Sequence variants of a minibinder against a Megamimivirinae nucleoside diphosphate kinase

Target, nucleoside diphosphate kinase from Megamimivirinae: MQRTLVLIKPDAFERSLVAEIMGRIEKKNFKIVSMKFWSKAPRNLIEQHYKEHSEQSYFNDNCDFMVSGPIISIVYEGTDAISKIRRLQGNILTPGTIRGDLANDIRENLIHASDSEDSAVDEISIWFPETKMETDN

Starting minibinder, 92 residues: GRRRRFFQLRTYDDEGNLATRVSQRFTARIENEEDDNELDRRLVRLLVGFFDAIRGKTPEEKKELFEELVEQVRELFEEFERRAEEQRRRRQ

This is the structural model for those sequences.
């Protein structure tokens, strides 16, 4: 079993799409392990999340967006969860994906999902420091 | 090695303070795949209903909704723990 981090972004709340997004993931039988609802995420957590982009010109705009409203951080678990949830996230050009069906913008794009095992471990440690990642034995 | 089923929810207010917490861990493993999928389907429905219900609510109303959600999650997990224990006894 593999774990990944998902963030549901403020635009999903603004556009009343949280139910649709979570429903699509649930239909693929991924299990929710941990969840945090943030009325407004602390900016320091957002900056840690985006730390690899701290030198990019859009870094502050991305952080400003992520603290502009509520977010949900979620640990999902399932077989090949990282790659499968990334495929479900998709992009604005791919019909049938969350972003392709629902997103209106490249930057304000509803959902984040970890893109690798290393990123999942790091991002889970940022958003869920109280929970250690378990491995199959 | 199968992992035990575990669920945590924490909610944080506009100032970043912890507002509510629920943590559920099964002492028994759910071995019935249908029950395991049903648990998650019902859990997602509770969570989605809560996120819809808190829109436009005052802080006091949100607190009441958080407390209701916590109890509903506990009851859901207790129901499935009872199912799992009953299934185990029937196999013995």
């Amino acid at each position: 079993m593999q774990r990944t981090l998902v963030l549901i972004k403020p635009d999903a709340f603004e556009r009343s799409l949280v139910a649709e997004i979570m429903g699509r993931i649930e239909k693929k039988n991924f299990k929710i392990v941990s969840m945090k609802f943030w009325s407004k995420a602390p900016r320091n957590l957002i900056e840690q999340h985006y730390k690899e982009h701290s030198e990019q010109s859009y870094f502050n705009d991305n952080c400003d967006f992520m603290v502009s409203g509520p977010i949900i951080s979620i640990v999902y678990e399932g077989t090949d969860a990282i790659s499968k949830i990334r495929r479900l996230q998709g992009n604005i050009l791919t019909p049938g994906t969350i972003r392709g069906d629902l997103a209106n913008d490249i930057r304000e794009n509803l959902i984040h999902a970890s893109d690798s095992e290393d990123s999942a471990v790091d991002e889970i440690s940022i958003w869920f420091p109280e929970t250690k990642m378990e491995t199959d034995n | 090695g199968r992992r035990r089923r575990f669920f945590q929810l924490r909610t944080y207010d506009d100032e970043g303070n912890l507002a509510t917490r629920v943590s559920q861990r099964f002492t028994a493993r759910i071995e019935n795949e249908e029950d395991d999928n049903e648990l998650d389907r019902r859990l997602v429905r509770l969570l989605v209903g809560f996120f819809d219900a808190i829109r436009g609510k005052t802080p006091e109303e949100k607190k009441e909704l958080f407390e209701e959600l916590v109890e509903q999650v506990r009851e859901l997990f207790e129901e499935f723990e009872r199912r799992a224990e009953e299934q185990r006894r029937r196999r013995q």

The site centres on a target strand running from Lys31 to Trp38, beside a helical surface bearing Ala19, Met22 and Glu26. The starting binder pairs its first strand with the target strand through backbone hydrogen bonds and lays its first helix over target Met22, Met35 and Phe37. All structures and effects on binding are computational judgments from structure prediction, not measurements. Each candidate is made from, and compared with, the best binder so far, called the parent sequence.

Candidate 1 combines Arg10→Leu and Leu47→Val. Binder Arg10 pairs with the backbone of target Met35 and Phe37 and forms a salt bridge with Glu130, while binder Leu47 touches target Met35. The candidate ranks worse. Val47 keeps its contact, but Leu10 loses the salt bridge and the Met35 pairing. Those losses may be responsible, although the changes are not separated.

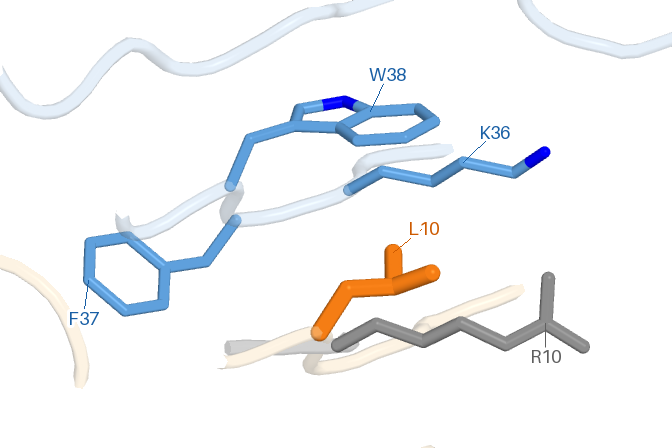
Arg10→Leu near target Lys36, Phe37 and Trp38, with the parent overlaid on the new pose; the old side chain is gray, the new one orange and the target's residues blue. The close-ups each come from a single predicted structure, whose polar contacts are dashed; a bond that most other predictions lack is treated as absent in the text.

Candidate 2 carries Gln8→Glu, at a strand residue paired with target Val33 and Met35. It comes out behind in the prediction. The binder shifts, and Glu8 pairs with target Met35 and Phe37 and forms a salt bridge with Lys36. Binder Phe7 and Leu9 lose their packing on target Ile32 and Met35, which may outweigh the new charge pair.

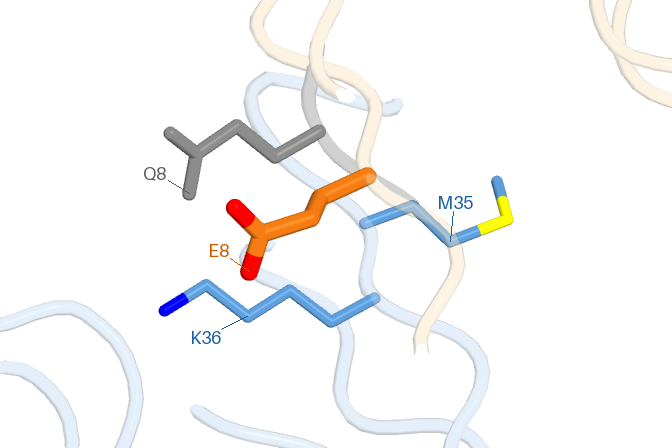
Gln8→Glu near target Met35 and Lys36, with the parent overlaid on the new pose.

In candidate 3, Leu47→Ser replaces the helix residue resting on target Met35. This is predicted to impair binding severely. Ser47 makes no consistent contact with the target, and a small polar side chain probably leaves this hydrophobic patch poorly filled.

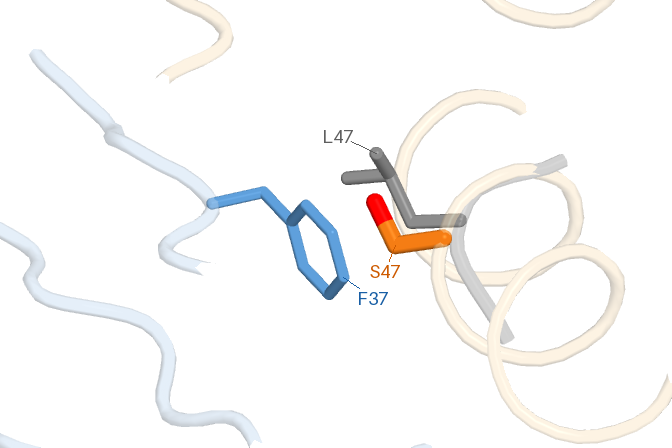
Leu47→Ser near target Phe37, with the parent overlaid on the new pose.

Candidate 4 introduces Arg3→Tyr early in the strand, where the arginine forms a salt bridge with target Glu77. It ranks better and becomes the parent sequence. Tyr3 only grazes target Lys31, but the strand changes register: binder Phe6 replaces Gln8 in pairing with target Val33, and binder Arg5 packs against that valine. Candidate 2 shifts similarly, so the register alone does not explain the gain.

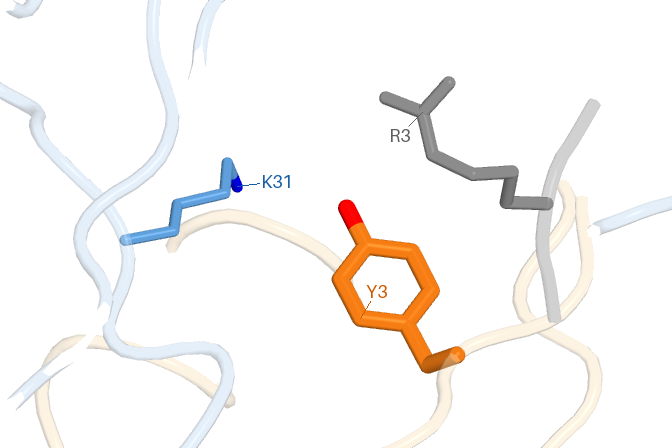
Arg3→Tyr near target Lys31, with the parent overlaid on the new pose.

Candidate 5 joins Arg10→Val with Ile54→Trp. Binder Arg10 now pairs with target Phe37 and Ser39 and lies against Trp38, and binder Ile54 touches target Phe37 from the helix. The pair ranks far worse. Val10 retains those contacts, whereas Trp54 leaves Phe37 and only brushes target Phe13. Tryptophan may be too bulky here, though the valine could contribute.

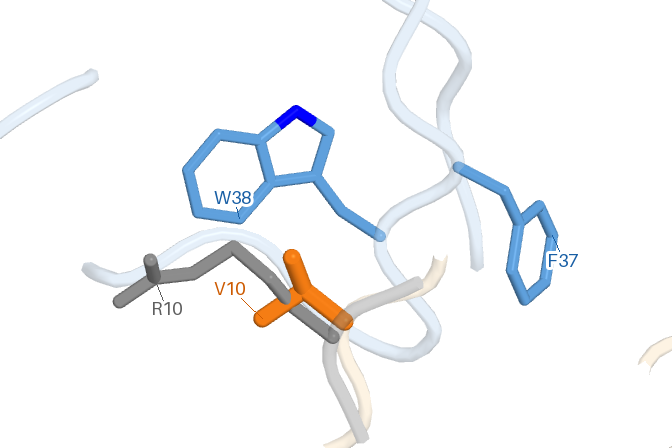
Arg10→Val beside target Phe37 and Trp38.

Candidate 6 makes Phe6→Arg and Val48→Trp. The ring of binder Phe6 sits among target Ser34, Lys36, Phe128, Glu130 and Thr131, while binder Val48 meets target Ala19 and Met22. It falls far behind in the prediction. No reliable pose emerges, so new contacts cannot be read. Losing a well-packed ring and crowding the helix face are both plausible causes.

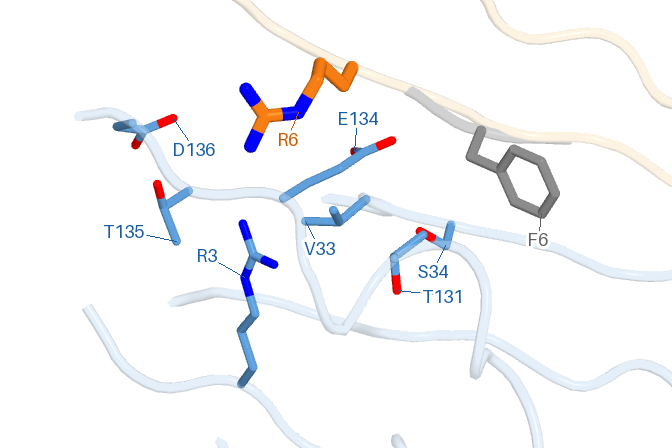
Phe6→Arg laid onto the parent's pose, near target Val33, Ser34, Thr131 and Glu134.

Candidate 7 carries Gln8→Tyr and Arg41→Ile. Binder Gln8 pairs with target Met35 and Phe37, touches Lys36 and hydrogen-bonds to Glu130; binder Arg41 scarcely reaches target Glu26. Binding is predicted to be greatly impaired. Ile41 packs against Glu26 and Tyr8 still bonds to Glu130, but the strand slips back toward its starting register, taking binder Phe6 off target Val33 and Ser34. The large ring at position 8 may drive this slip.

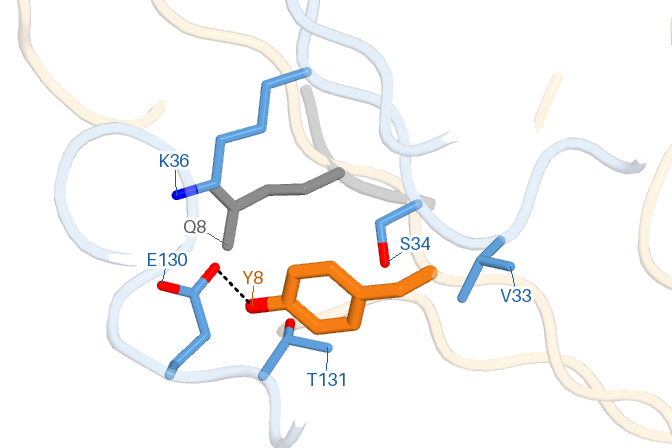
Gln8→Tyr near target Val33, Ser34, Lys36 and Glu130, with the parent overlaid on the new pose.

Candidate 8 has Asp36→Tyr and Arg55→Ser. Binder Asp36, in the helix, forms a salt bridge with target Lys31, and binder Arg55, in a loop, hydrogen-bonds to target Ser16. It ranks worse. Tyr36 leans on Lys31 and bonds to target Asp136, while Ser55 has no stable partner. New contacts with the target's C-terminal tail apparently fail to make up for the lost polar interactions.

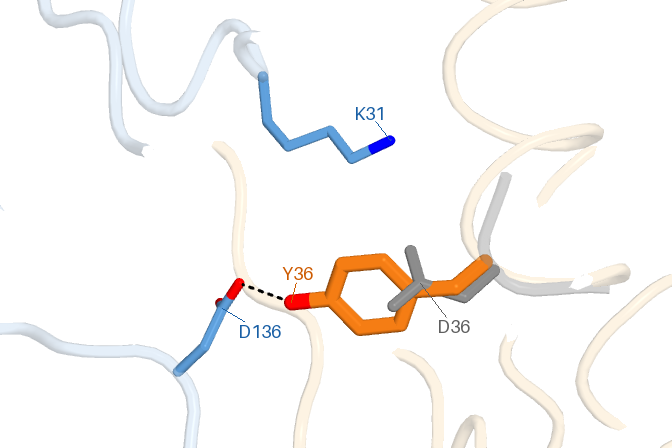
Asp36→Tyr beside target Lys31 and Asp136.

Candidate 9 applies Gln8→Glu to the current parent sequence, where the glutamine touches target Lys36 and bonds to Glu130. The ranking is essentially unchanged, and the parent stays. Glu8 keeps the backbone pairing and Lys36 contact, which may be why its negative charge is tolerated near Glu130.

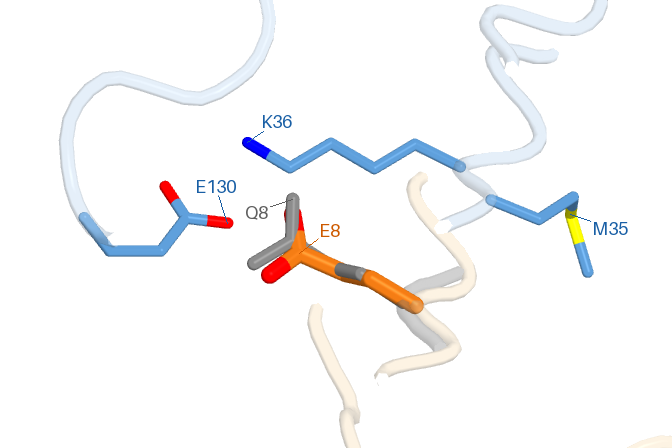
Gln8→Glu beside target Met35, Lys36 and Glu130.

In candidate 10, Arg5→Pro alters a strand residue that bonds to the backbone of target Ile32 and lies against Ile32 and Val33. It comes out far behind in the prediction. Pro5 retains only Val33, and binder Phe6 loses contact with target Ser34 and Phe128. Proline restricts the backbone and lacks an amide hydrogen, so it probably distorts the paired strand.

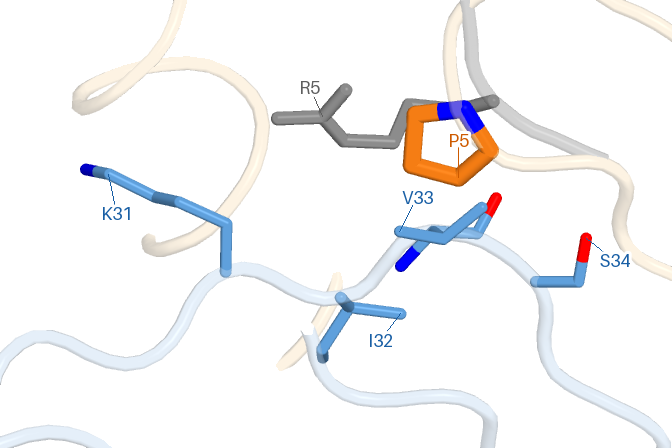
Arg5→Pro beside target Lys31, Ile32, Val33 and Ser34.

Candidate 11 combines Phe7→Asp and Lys62→Glu. Binder Phe7 rests on target Met35, and binder Lys62, in the second helix, on target Phe37. It ranks about level with the parent sequence and is not kept. The pose shifts, with Asp7 pairing with target Val33 and Glu62 just skimming target Phe37 and Ser39. New packing of binder Phe6 on target Ile32 and Val33 may offset the losses.

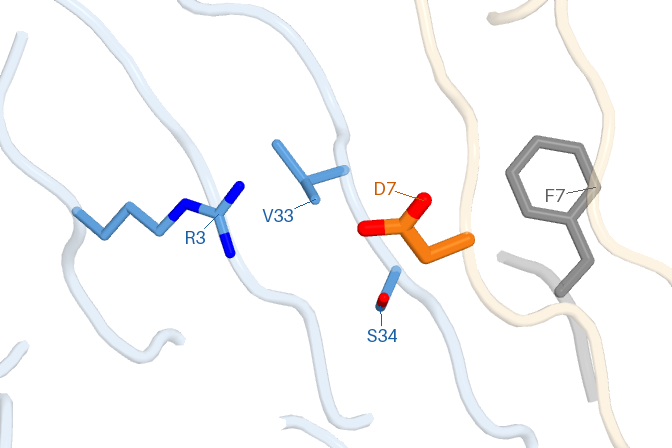
Phe7→Asp near target Arg3, Val33 and Ser34, with the parent overlaid on the new pose.

Candidate 12 carries Arg10→Asn. The arginine pairs with target Phe37 and Ser39, touches Trp38 and sits near the positive charge of Lys36. The change is predicted to improve binding and is carried forward. Asn10 preserves the pairing and packing, removes the like charge and adds a side-chain hydrogen bond to the Phe37 backbone. That bond may matter, since leucine and valine also remove the charge, although both are tested only alongside other changes.

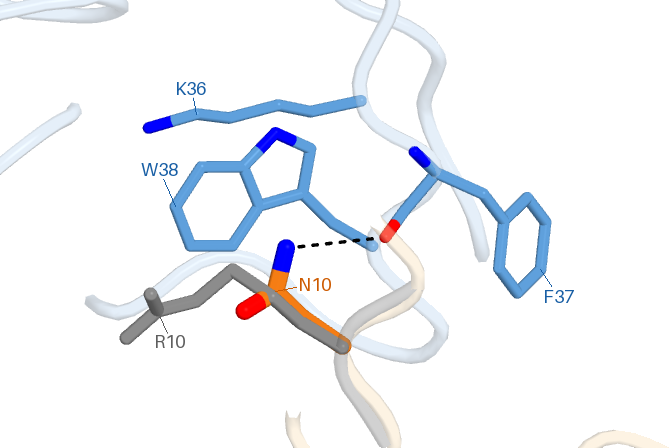
Arg10→Asn beside target Lys36, Phe37 and Trp38.

Candidate 13 makes Gln8→Glu with Asn10 in place; the glutamine still contacts target Lys36 and Glu130. The prediction is about even, and Gln8 is retained. Glu8 forms a salt bridge with Lys36 but also lies near Glu130, so attraction and repulsion may roughly cancel.

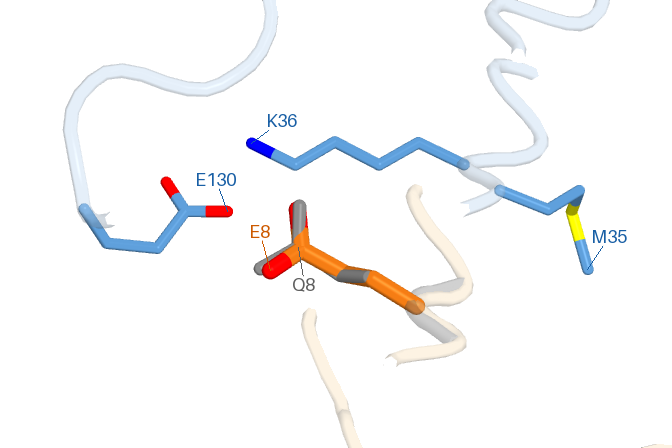
Gln8→Glu with target Met35, Lys36 and Glu130.

Candidate 14 pairs Arg5→Leu with Asp40→Asn. Binder Arg5 contacts target Ile32 and Val33, and binder Asp40, in the helix, forms a salt bridge with target Lys31. It comes out ahead in the prediction and becomes the parent sequence. Leu5 nestles against Ile32 and Val33, while Asn40 still touches Lys31 and bonds to the backbone of target Phe30 and Ile32. Binder Tyr3 also settles onto Lys31 and bonds to the Ile32 backbone. Hydrophobic packing, the new hydrogen bonds or both could account for the gain.

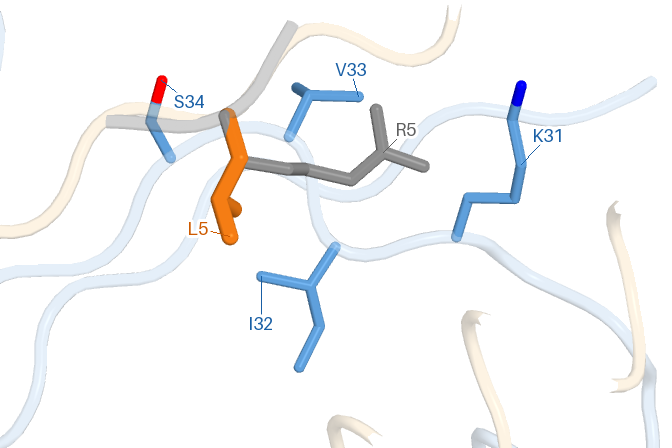
Arg5→Leu beside target Lys31, Ile32, Val33 and Ser34.

Candidate 15 introduces Asn37→Leu and Arg41→His, at helix residues touching target Asn29 and Glu26, respectively. It ranks about the same and is set aside. Both contacts persist, and His41 adds a hydrogen bond to Glu26, perhaps balanced by binder Val44 losing contact with target Met22.

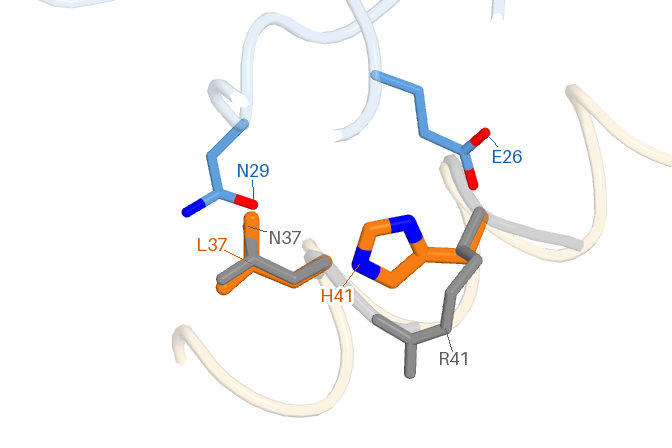
Arg41→His and Asn37→Leu beside target Glu26 and Asn29.

Candidate 16 carries Asn37→Leu alone, at the residue lying against target Asn29. Predicted binding is effectively unchanged, and the parent sequence stands. Leu37 makes the same contact, suggesting that it does not depend on a polar side chain.

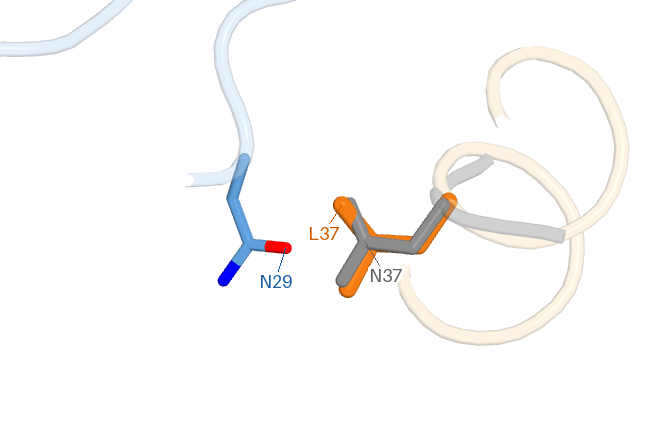
Asn37→Leu beside target Asn29.

The best design is candidate 14, which carries Arg3→Tyr, Arg5→Leu, Arg10→Asn and Asp40→Asn. It ranks far better than the starting binder, and its interface is predicted with confidence.

Its sequence is: GRYRLFFQLNTYDDEGNLATRVSQRFTARIENEEDDNELNRRLVRLLVGFFDAIRGKTPEEKKELFEELVEQVRELFEEFERRAEEQRRRRQ

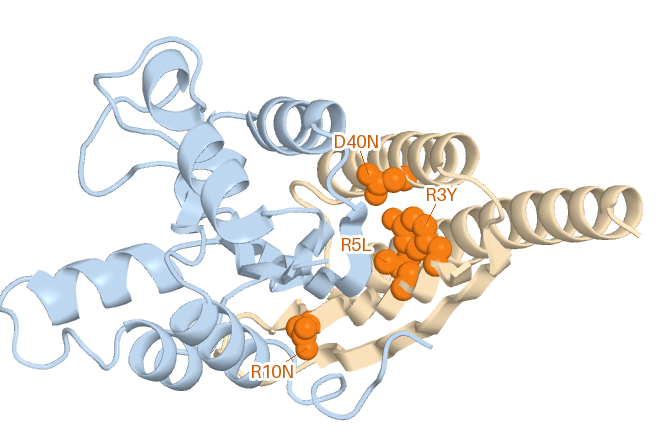
The final complex, with the target pale blue, the binder pale orange and side chains that differ from the start as orange spheres.

Against this target, the predictions favor a binder strand whose positions 6, 8 and 10 pair with the target backbone from Val33 to Ser39. The preferred side chains are tyrosine at 3 against target Lys31, leucine at 5 over target Ile32 and Val33, an aromatic ring at 6 reaching target Phe128, and a short amide at 10 that bonds to the backbone of target Phe37. In this register, position 8 accepts glutamine or glutamate.

On the binder helix, the predictions favor hydrophobic Val44, Leu47, Val48, Phe51 and Ile54 over the patch around target Met22, Met35 and Phe37, although positions 44 and 51 are never varied. Binder Asp36 and Asn40 supply polar contacts around target Lys31, while positions 37 and 41 tolerate some substitution. The clearest things to avoid are proline at 5 and a small polar residue at 47. Arginine at 6, valine at 10, isoleucine at 41 and large aromatics at 8, 48 or 54 also warrant caution, though each ranks far worse only in a candidate that carries a second change.